# Minibinder recognition of an Archangiaceae pentapeptide repeat-containing protein

The target is a pentapeptide repeat-containing protein from Archangiaceae.

Target sequence: MKQELKNHQDWIRTSLKGCQFMGRMSGCDFGHWPEYGSDPAYQNGSITDCDFSDARLDACRFHGCDPSTLRFPRWPHFTILDPIGRSRELNSIQWPGRFGRIIIEDLHDQPPSTRALTFFAPAEAKRYDTTPEALRAVIEKFDCMIY

Starting binder sequence: LIILSALMNDDNSNEFAVRFPDGAILIRFVVKGKVYVQLEKDGKSKLYEVVDGKLVEVDSVDL

Every structure and effect described here comes from computational prediction of the interface, not from measurement.

## Mutant 1

The binder takes threonine in place of Ile3, glutamate in place of Leu7 and valine in place of Ala17. One would expect it to bind about as tightly as the starting design, which remains the current lead. The pose shifts, and helix positions 3 and 7 stop packing against target Arg61, Gln9, Gly27 and Cys28. Strand residue Val17 keeps its backbone hydrogen bond to target Met22 and adds packing there, perhaps compensating.

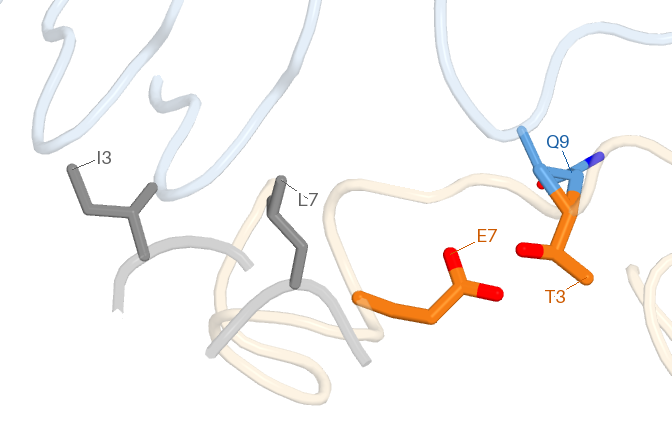
Threonine in place of Ile3 and glutamate in place of Leu7 near target Gln9, with the old binder overlaid on the new pose (old side chains gray, new orange, target blue). Here and below, any dashes link polar atoms that lie close in one sampled model; a bond that most other predictions lack is treated as absent in the text.

## Mutant 2

With glutamate in place of Ile3 and threonine in place of Ser13, mutant and lead are predicted to bind about equally. Packing against target Arg61 and a loop hydrogen bond to target Arg24 disappear. In the shifted pose, binder Ser5 bonds to the backbone of target Asp10, which may offset these losses.

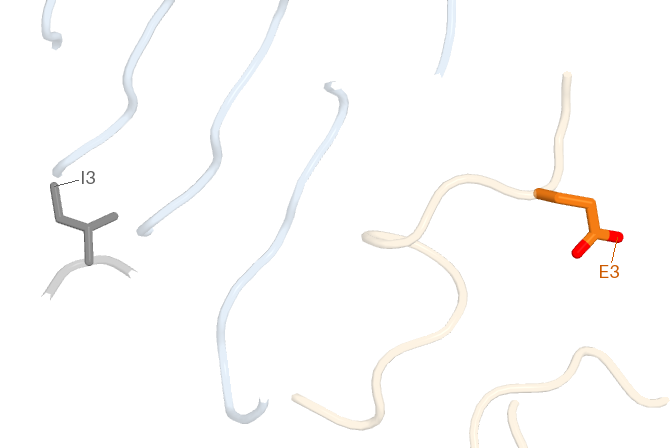
Glutamate in place of Ile3, with the old binder overlaid on the new pose.

## Mutant 3

Leucine in place of both Ile3 and Val18 is expected to lower affinity sharply. The pose shifts and position 3 leaves target Arg61, a loss tolerated before. Suspicion therefore falls on strand residue Leu18, which retains target Cys19 and Phe21 but loses Trp11.

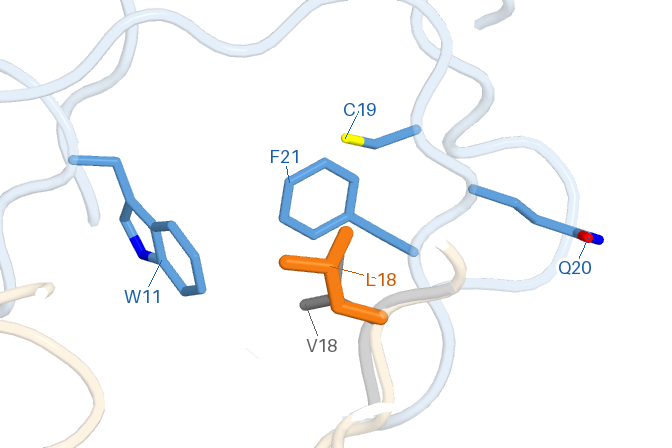
Leucine in place of Val18, beside target Trp11, Cys19 and Phe21.

## Mutant 4

With aspartate in place of Asn14 and leucine in place of Phe16, predicted affinity falls steeply. Loop position 14 trades target Met25 and Ser26 for a salt bridge to Arg24. In the binder's first strand, Phe16 spans target Trp11, Gly23 and Met25, whereas leucine reaches only Met25. The new charge pair apparently cannot repay these losses.

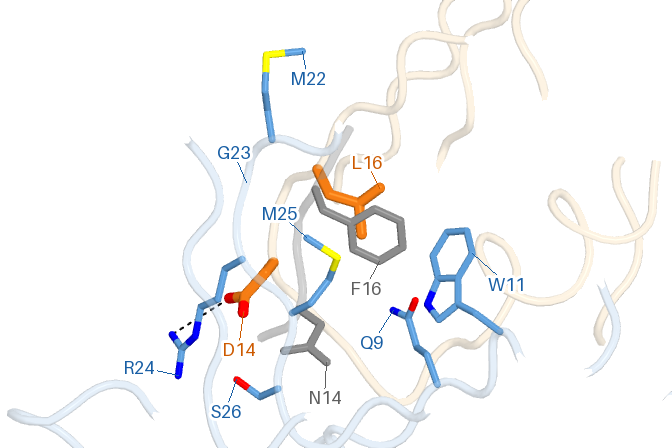
Leucine in place of Phe16 and aspartate in place of Asn14, near target Trp11, Arg24 and Met25.

## Mutant 5

This mutant has glutamate in place of Asp11 and tyrosine in place of both Glu15 and Phe16. One would expect weaker binding than with the current lead. Loop position 11 stays marginal, while Tyr15 keeps the backbone bond to target Arg24 but forfeits the salt bridge. Tyr16 preserves the ring's contacts and adds target His8, so the cost may lie in the lost charge or in accommodating a hydroxyl.

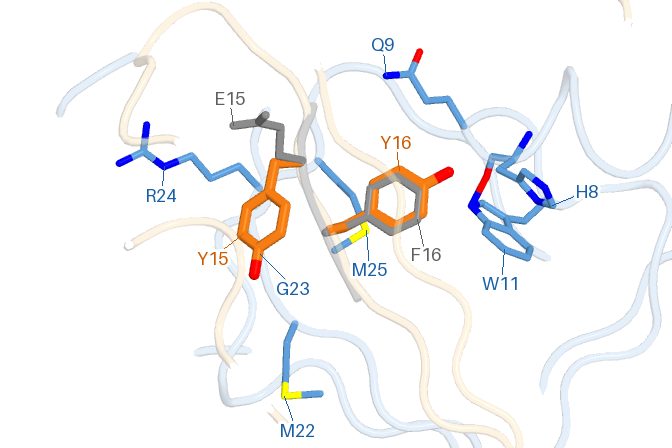
Tyrosine in place of Glu15 and Phe16, near target His8, Trp11 and Arg24.

## Mutant 6

Methionine in place of Asp10, arginine in place of Phe16 and glutamine in place of Arg19 make a far weaker predicted binder than the lead. No reliable pose emerges. One plausible cause is the introduction of charge where Phe16 meets the largely nonpolar target Trp11 and Met25.

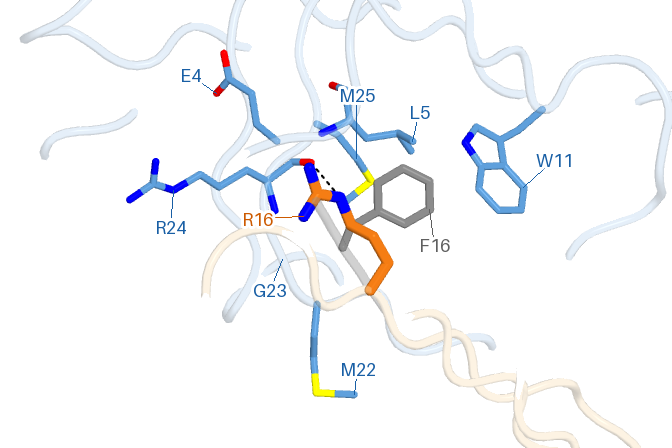
Arginine in place of Phe16, with target Trp11, Gly23 and Met25.

## Mutant 7

Glutamine in place of Asp10, with isoleucine in place of Leu26, is expected to raise affinity. Loop position 10, previously unengaged, now rests against target Asn7, while position 26 in the second strand loses a faint contact with target Leu5. The pose shifts, bringing binder Ala6 and Asn9 against target Asp10. Removing a negative charge may ease the approach to that acidic residue, although neither replacement is tested alone. Both carry forward in the new lead.

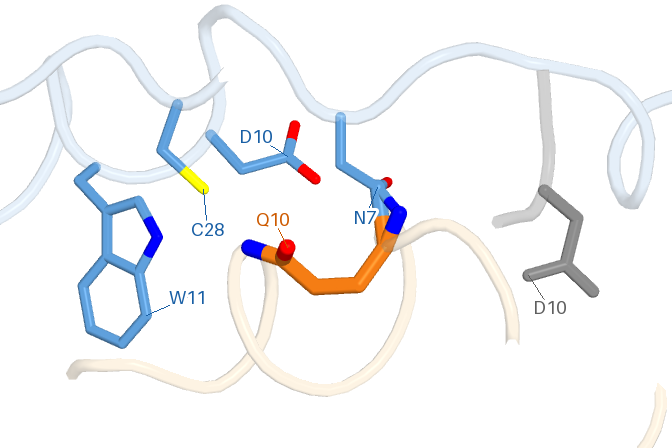
Glutamine in place of binder Asp10 near target Asn7, Asp10 and Trp11, with the old binder overlaid on the new pose.

## Mutant 8

With glutamine in place of Glu15 and tryptophan in place of Pro21, computed affinity drops far below the new lead's. Gln15 retains the backbone bond to target Arg24, but the bulky tryptophan only grazes target Lys17 and Gly18, losing the loop proline's fit against Gly18. The helix contacts also rearrange, leaving several possible causes.

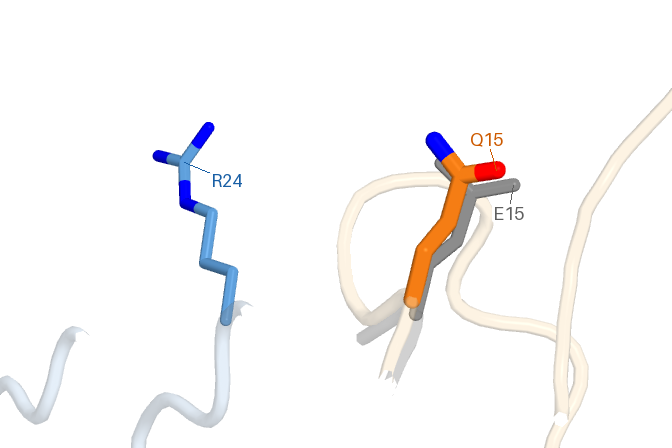
Glutamine in place of Glu15, beside target Arg24.

## Mutant 9

Given histidine in place of Gln10 and threonine in place of Phe16, one would expect much weaker binding. His10 lets go of target Asn7, and the small Thr16 keeps only target Met25. Binder Ala6, Asn9 and Asn14 also lose packing as the pose shifts, suggesting a general loosening.

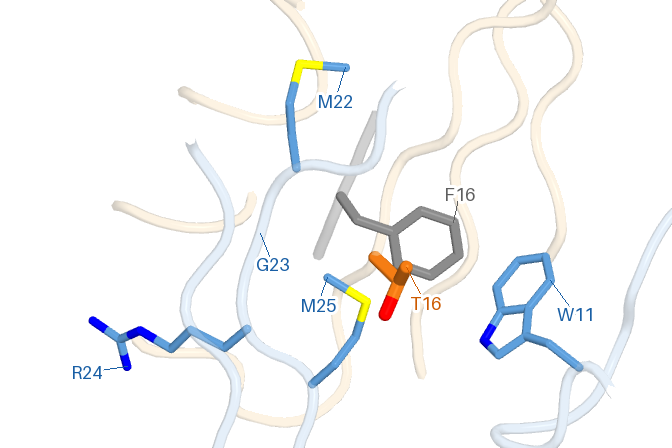
Threonine in place of Phe16, with target Trp11, Gly23 and Met25.

## Mutant 10

With serine in place of both Ile2 and Asp11, and proline in place of Asn12, mutant and lead are predicted to bind alike. Packing fades at target Thr14 and Asp10, but binder Ser11 and Ser5 gain hydrogen bonds to target Gln9 and Arg13, respectively. Pro12 makes no lasting contact. The exchanges appear to balance, and the lead is unchanged.

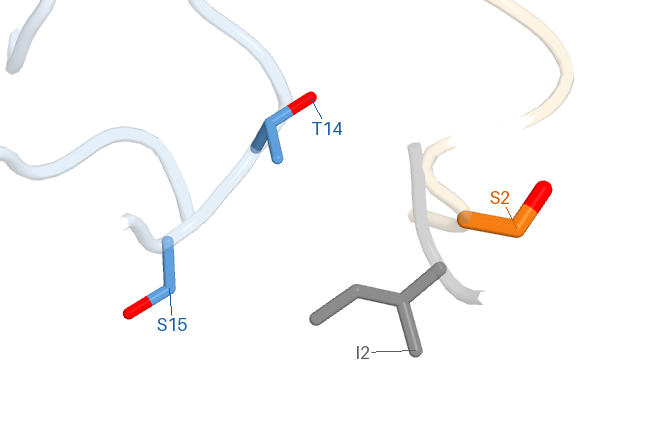
Serine in place of Ile2, near target Thr14 and Ser15.

## Mutant 11

Aspartate in place of both Ser5 and Asn9, with proline in place of Ala17, is expected to lower affinity greatly. The binder cannot be placed with confidence. Proline lacks an amide hydrogen and could break the strand pairing with target Met22, while the new carboxylates could repel target Asp10.

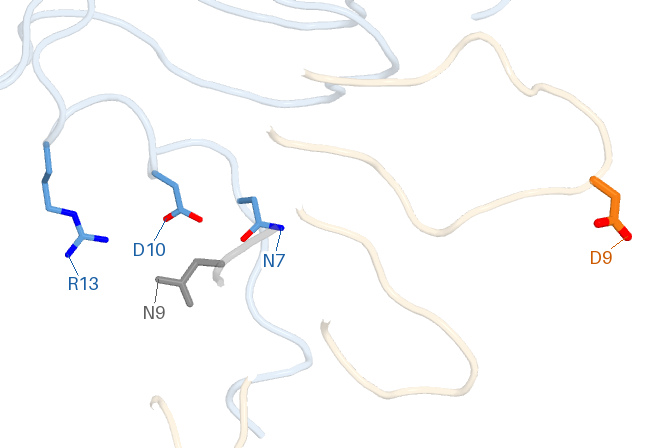
Aspartate in place of Asn9, overlaid on the earlier pose near target Asn7, Asp10 and Arg13.

## Mutant 12

With aspartate in place of Ser5 and methionine in place of Phe16, predicted affinity moves downward. Asp5 forms a salt bridge from the helix to target Arg13, but Met16 loses target Trp11 and Gly23. Binder Leu7 and Gln10 now meet that tryptophan, apparently without making up for the missing ring.

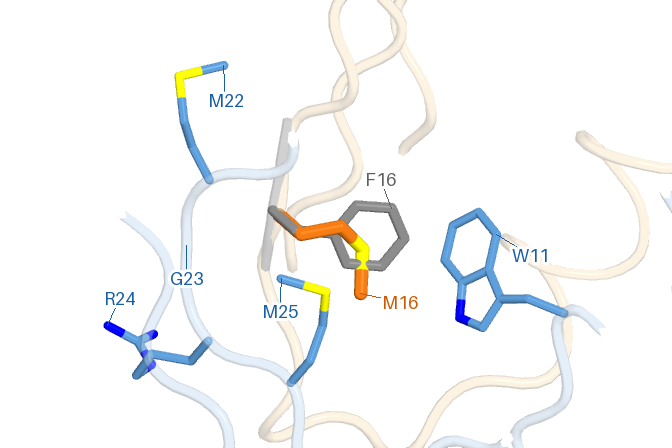
Methionine in place of Phe16, with target Trp11, Gly23 and Met25.

## Mutant 13

The binder receives tyrosine in place of Glu15, isoleucine in place of Ala17 and leucine in place of Val18. One would expect it to bind far more weakly. The backbone bonds persist, and Leu18 keeps all three of valine's partners. Binder Phe16 loses target Gly23 and binder Asn9 loses target Asp10, but these modest changes do not readily explain so large a decline.

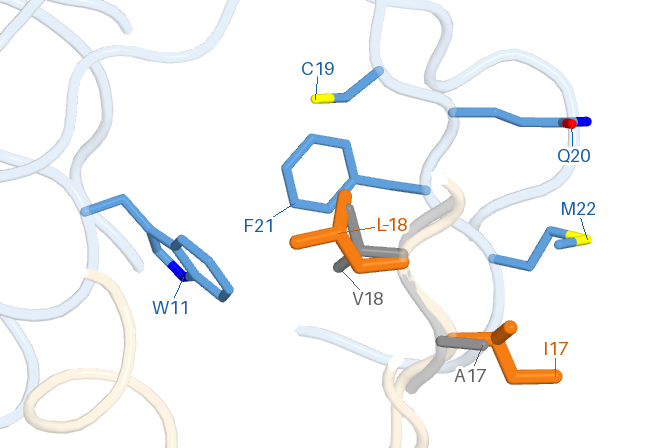
Leucine in place of Val18 and isoleucine in place of Ala17, near target Trp11, Phe21 and Met22.

## Mutant 14

Arginine in place of both Asn9 and Phe16 gives much weaker predicted binding than the lead. As in mutant 6, no dependable pose is found. The shared Arg16 suggests that the surface around target Trp11 accepts charge poorly, though Arg9 may contribute.

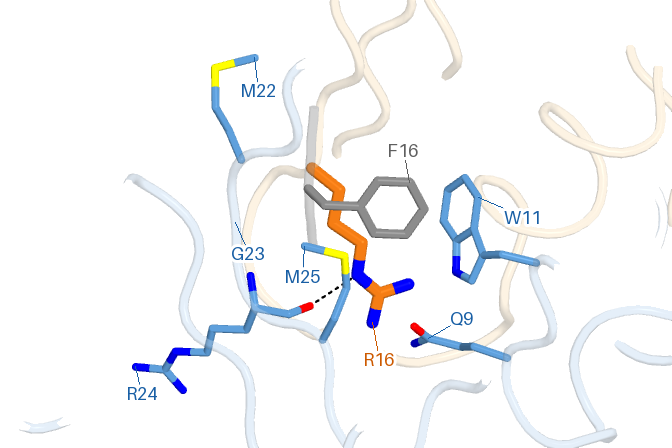
Arginine in place of Phe16, with target Gln9, Trp11 and Met25.

## Mutant 15

Tyrosine in place of Ser5, glutamine in place of Asn9 and valine in place of Phe16 are expected to reduce affinity severely. Tyr5 finds no stable partner, and packing against target Asp10 is lost. Val16 reaches target Trp11 and Met25 but misses Gly23, whose exposed backbone may better suit a flat ring.

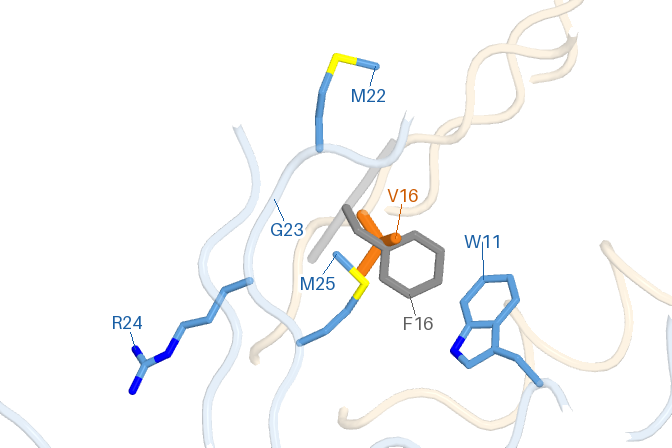
Valine in place of Phe16, with target Trp11, Gly23 and Met25.

## Mutant 16

With serine in place of Ile2, valine in place of Ile3 and isoleucine in place of Val18, predicted affinity moves upward. Ser2 adds a backbone hydrogen bond to target Thr14, while Val3 eases away from the surface. Binder Gln10 and Asp11 engage target Trp11 and Gln9, respectively, as packing against target Asp10 lapses.

Ile18 retains target Trp11, Cys19 and Phe21. Unlike leucine, it adds bulk while keeping valine's strand-favoring beta branch, a plausible benefit that this mutant does not isolate. All three replacements enter the current lead.

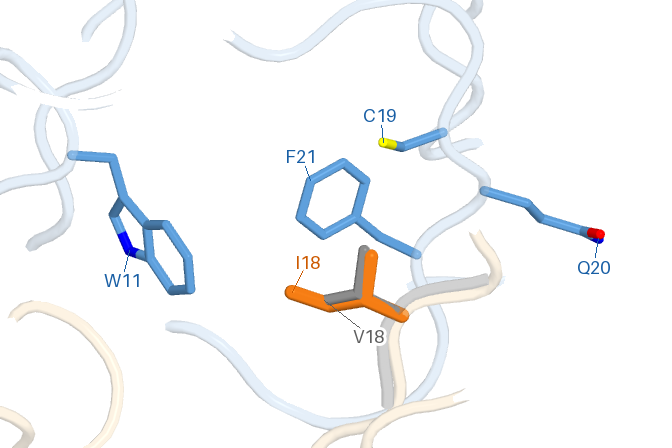
Isoleucine in place of Val18, beside target Trp11, Cys19 and Phe21.

## Mutant 17

Given asparagine in place of both Gln10 and Asp11, and tyrosine in place of Pro21, one would expect far weaker binding. In the lead these loop positions contact target Trp11, Gln9 and Gly18, but the mutant's pose is too uncertain to interpret. As in mutant 8, exchanging a rigid proline for a large aromatic residue may be costly.

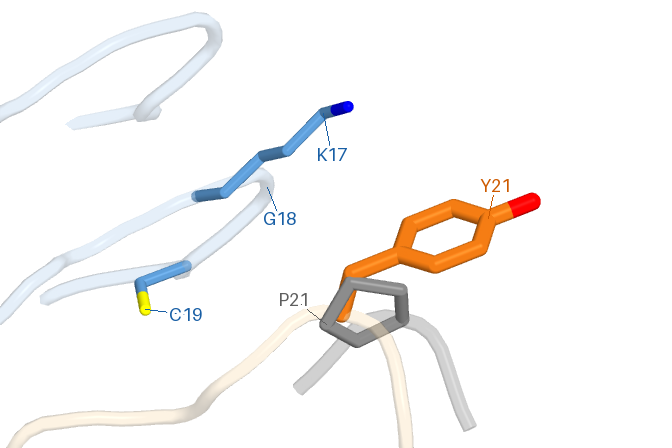
Tyrosine in place of Pro21, with target Lys17, Gly18 and Cys19.

## Mutant 18

Alanine in place of both Leu7 and Phe16 yields a much weaker predicted binder than the lead. Position 7 only brushes target Trp11 either way, whereas Ala16 loses target Trp11 and Gly23. Removal of the ring is the likelier cause.

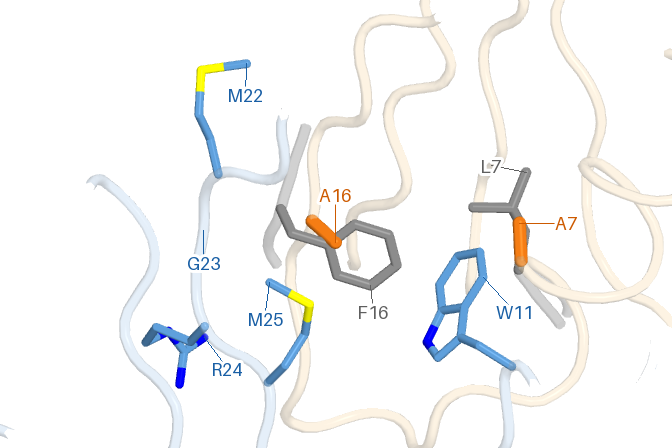
Alanine in place of Leu7 and Phe16, near target Trp11, Gly23 and Met25.

## Mutant 19

Glycine in place of Ser13, phenylalanine in place of Glu15 and isoleucine in place of Phe16 are expected to lower affinity. Gly13 loses a slight contact with target Arg24, and Ile16 holds only target Met25. Binder Phe15 and Leu7 take up target Gly23 and Trp11, respectively, but these scattered contacts seem not to equal a ring at position 16.

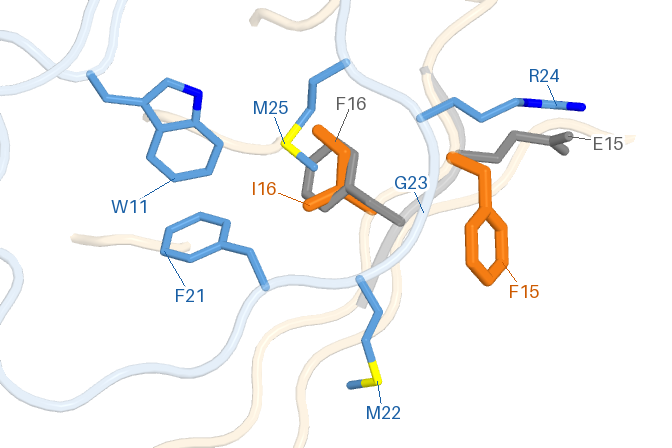
Isoleucine in place of Phe16 and phenylalanine in place of Glu15, near target Trp11, Gly23 and Met25.

## What the target asks of a binder

The best design is mutant 16, predicted to bind far better than the start. It combines Ser2, Val3 and Ile18 with Gln10 and Ile26 from mutant 7.

Final binder sequence: LSVLSALMNQDNSNEFAIRFPDGAIIIRFVVKGKVYVQLEKDGKSKLYEVVDGKLVEVDSVDL

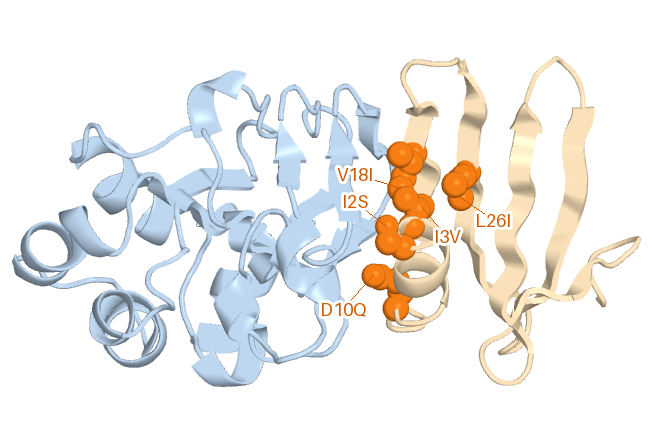
The final complex, with the target pale blue, the binder pale orange and side chains that differ from the start as orange spheres.

The predictions favor a binder strand whose positions 15, 17 and 19 pair through their backbones with target Arg24, Met22 and Gln20. Between them, two nonpolar side chains share target Trp11: phenylalanine at 16, also covering target Gly23 and Met25, and isoleucine or valine at 18, against target Cys19 and Phe21. Every mutant lacking Phe16 or Glu15 fares worse, though each carries other replacements.

The favored design flanks this strand with Asn14, bonded to target Ser26, and Pro21, against target Gly18. Its neutral Gln10 adds packing at target Trp11, while helix positions 2 and 3 tolerate varied side chains. With the caution that replacements always come in groups, the predictions argue against small, aliphatic or charged residues at 16, proline at 17, leucine at 18 and large aromatic residues at 21.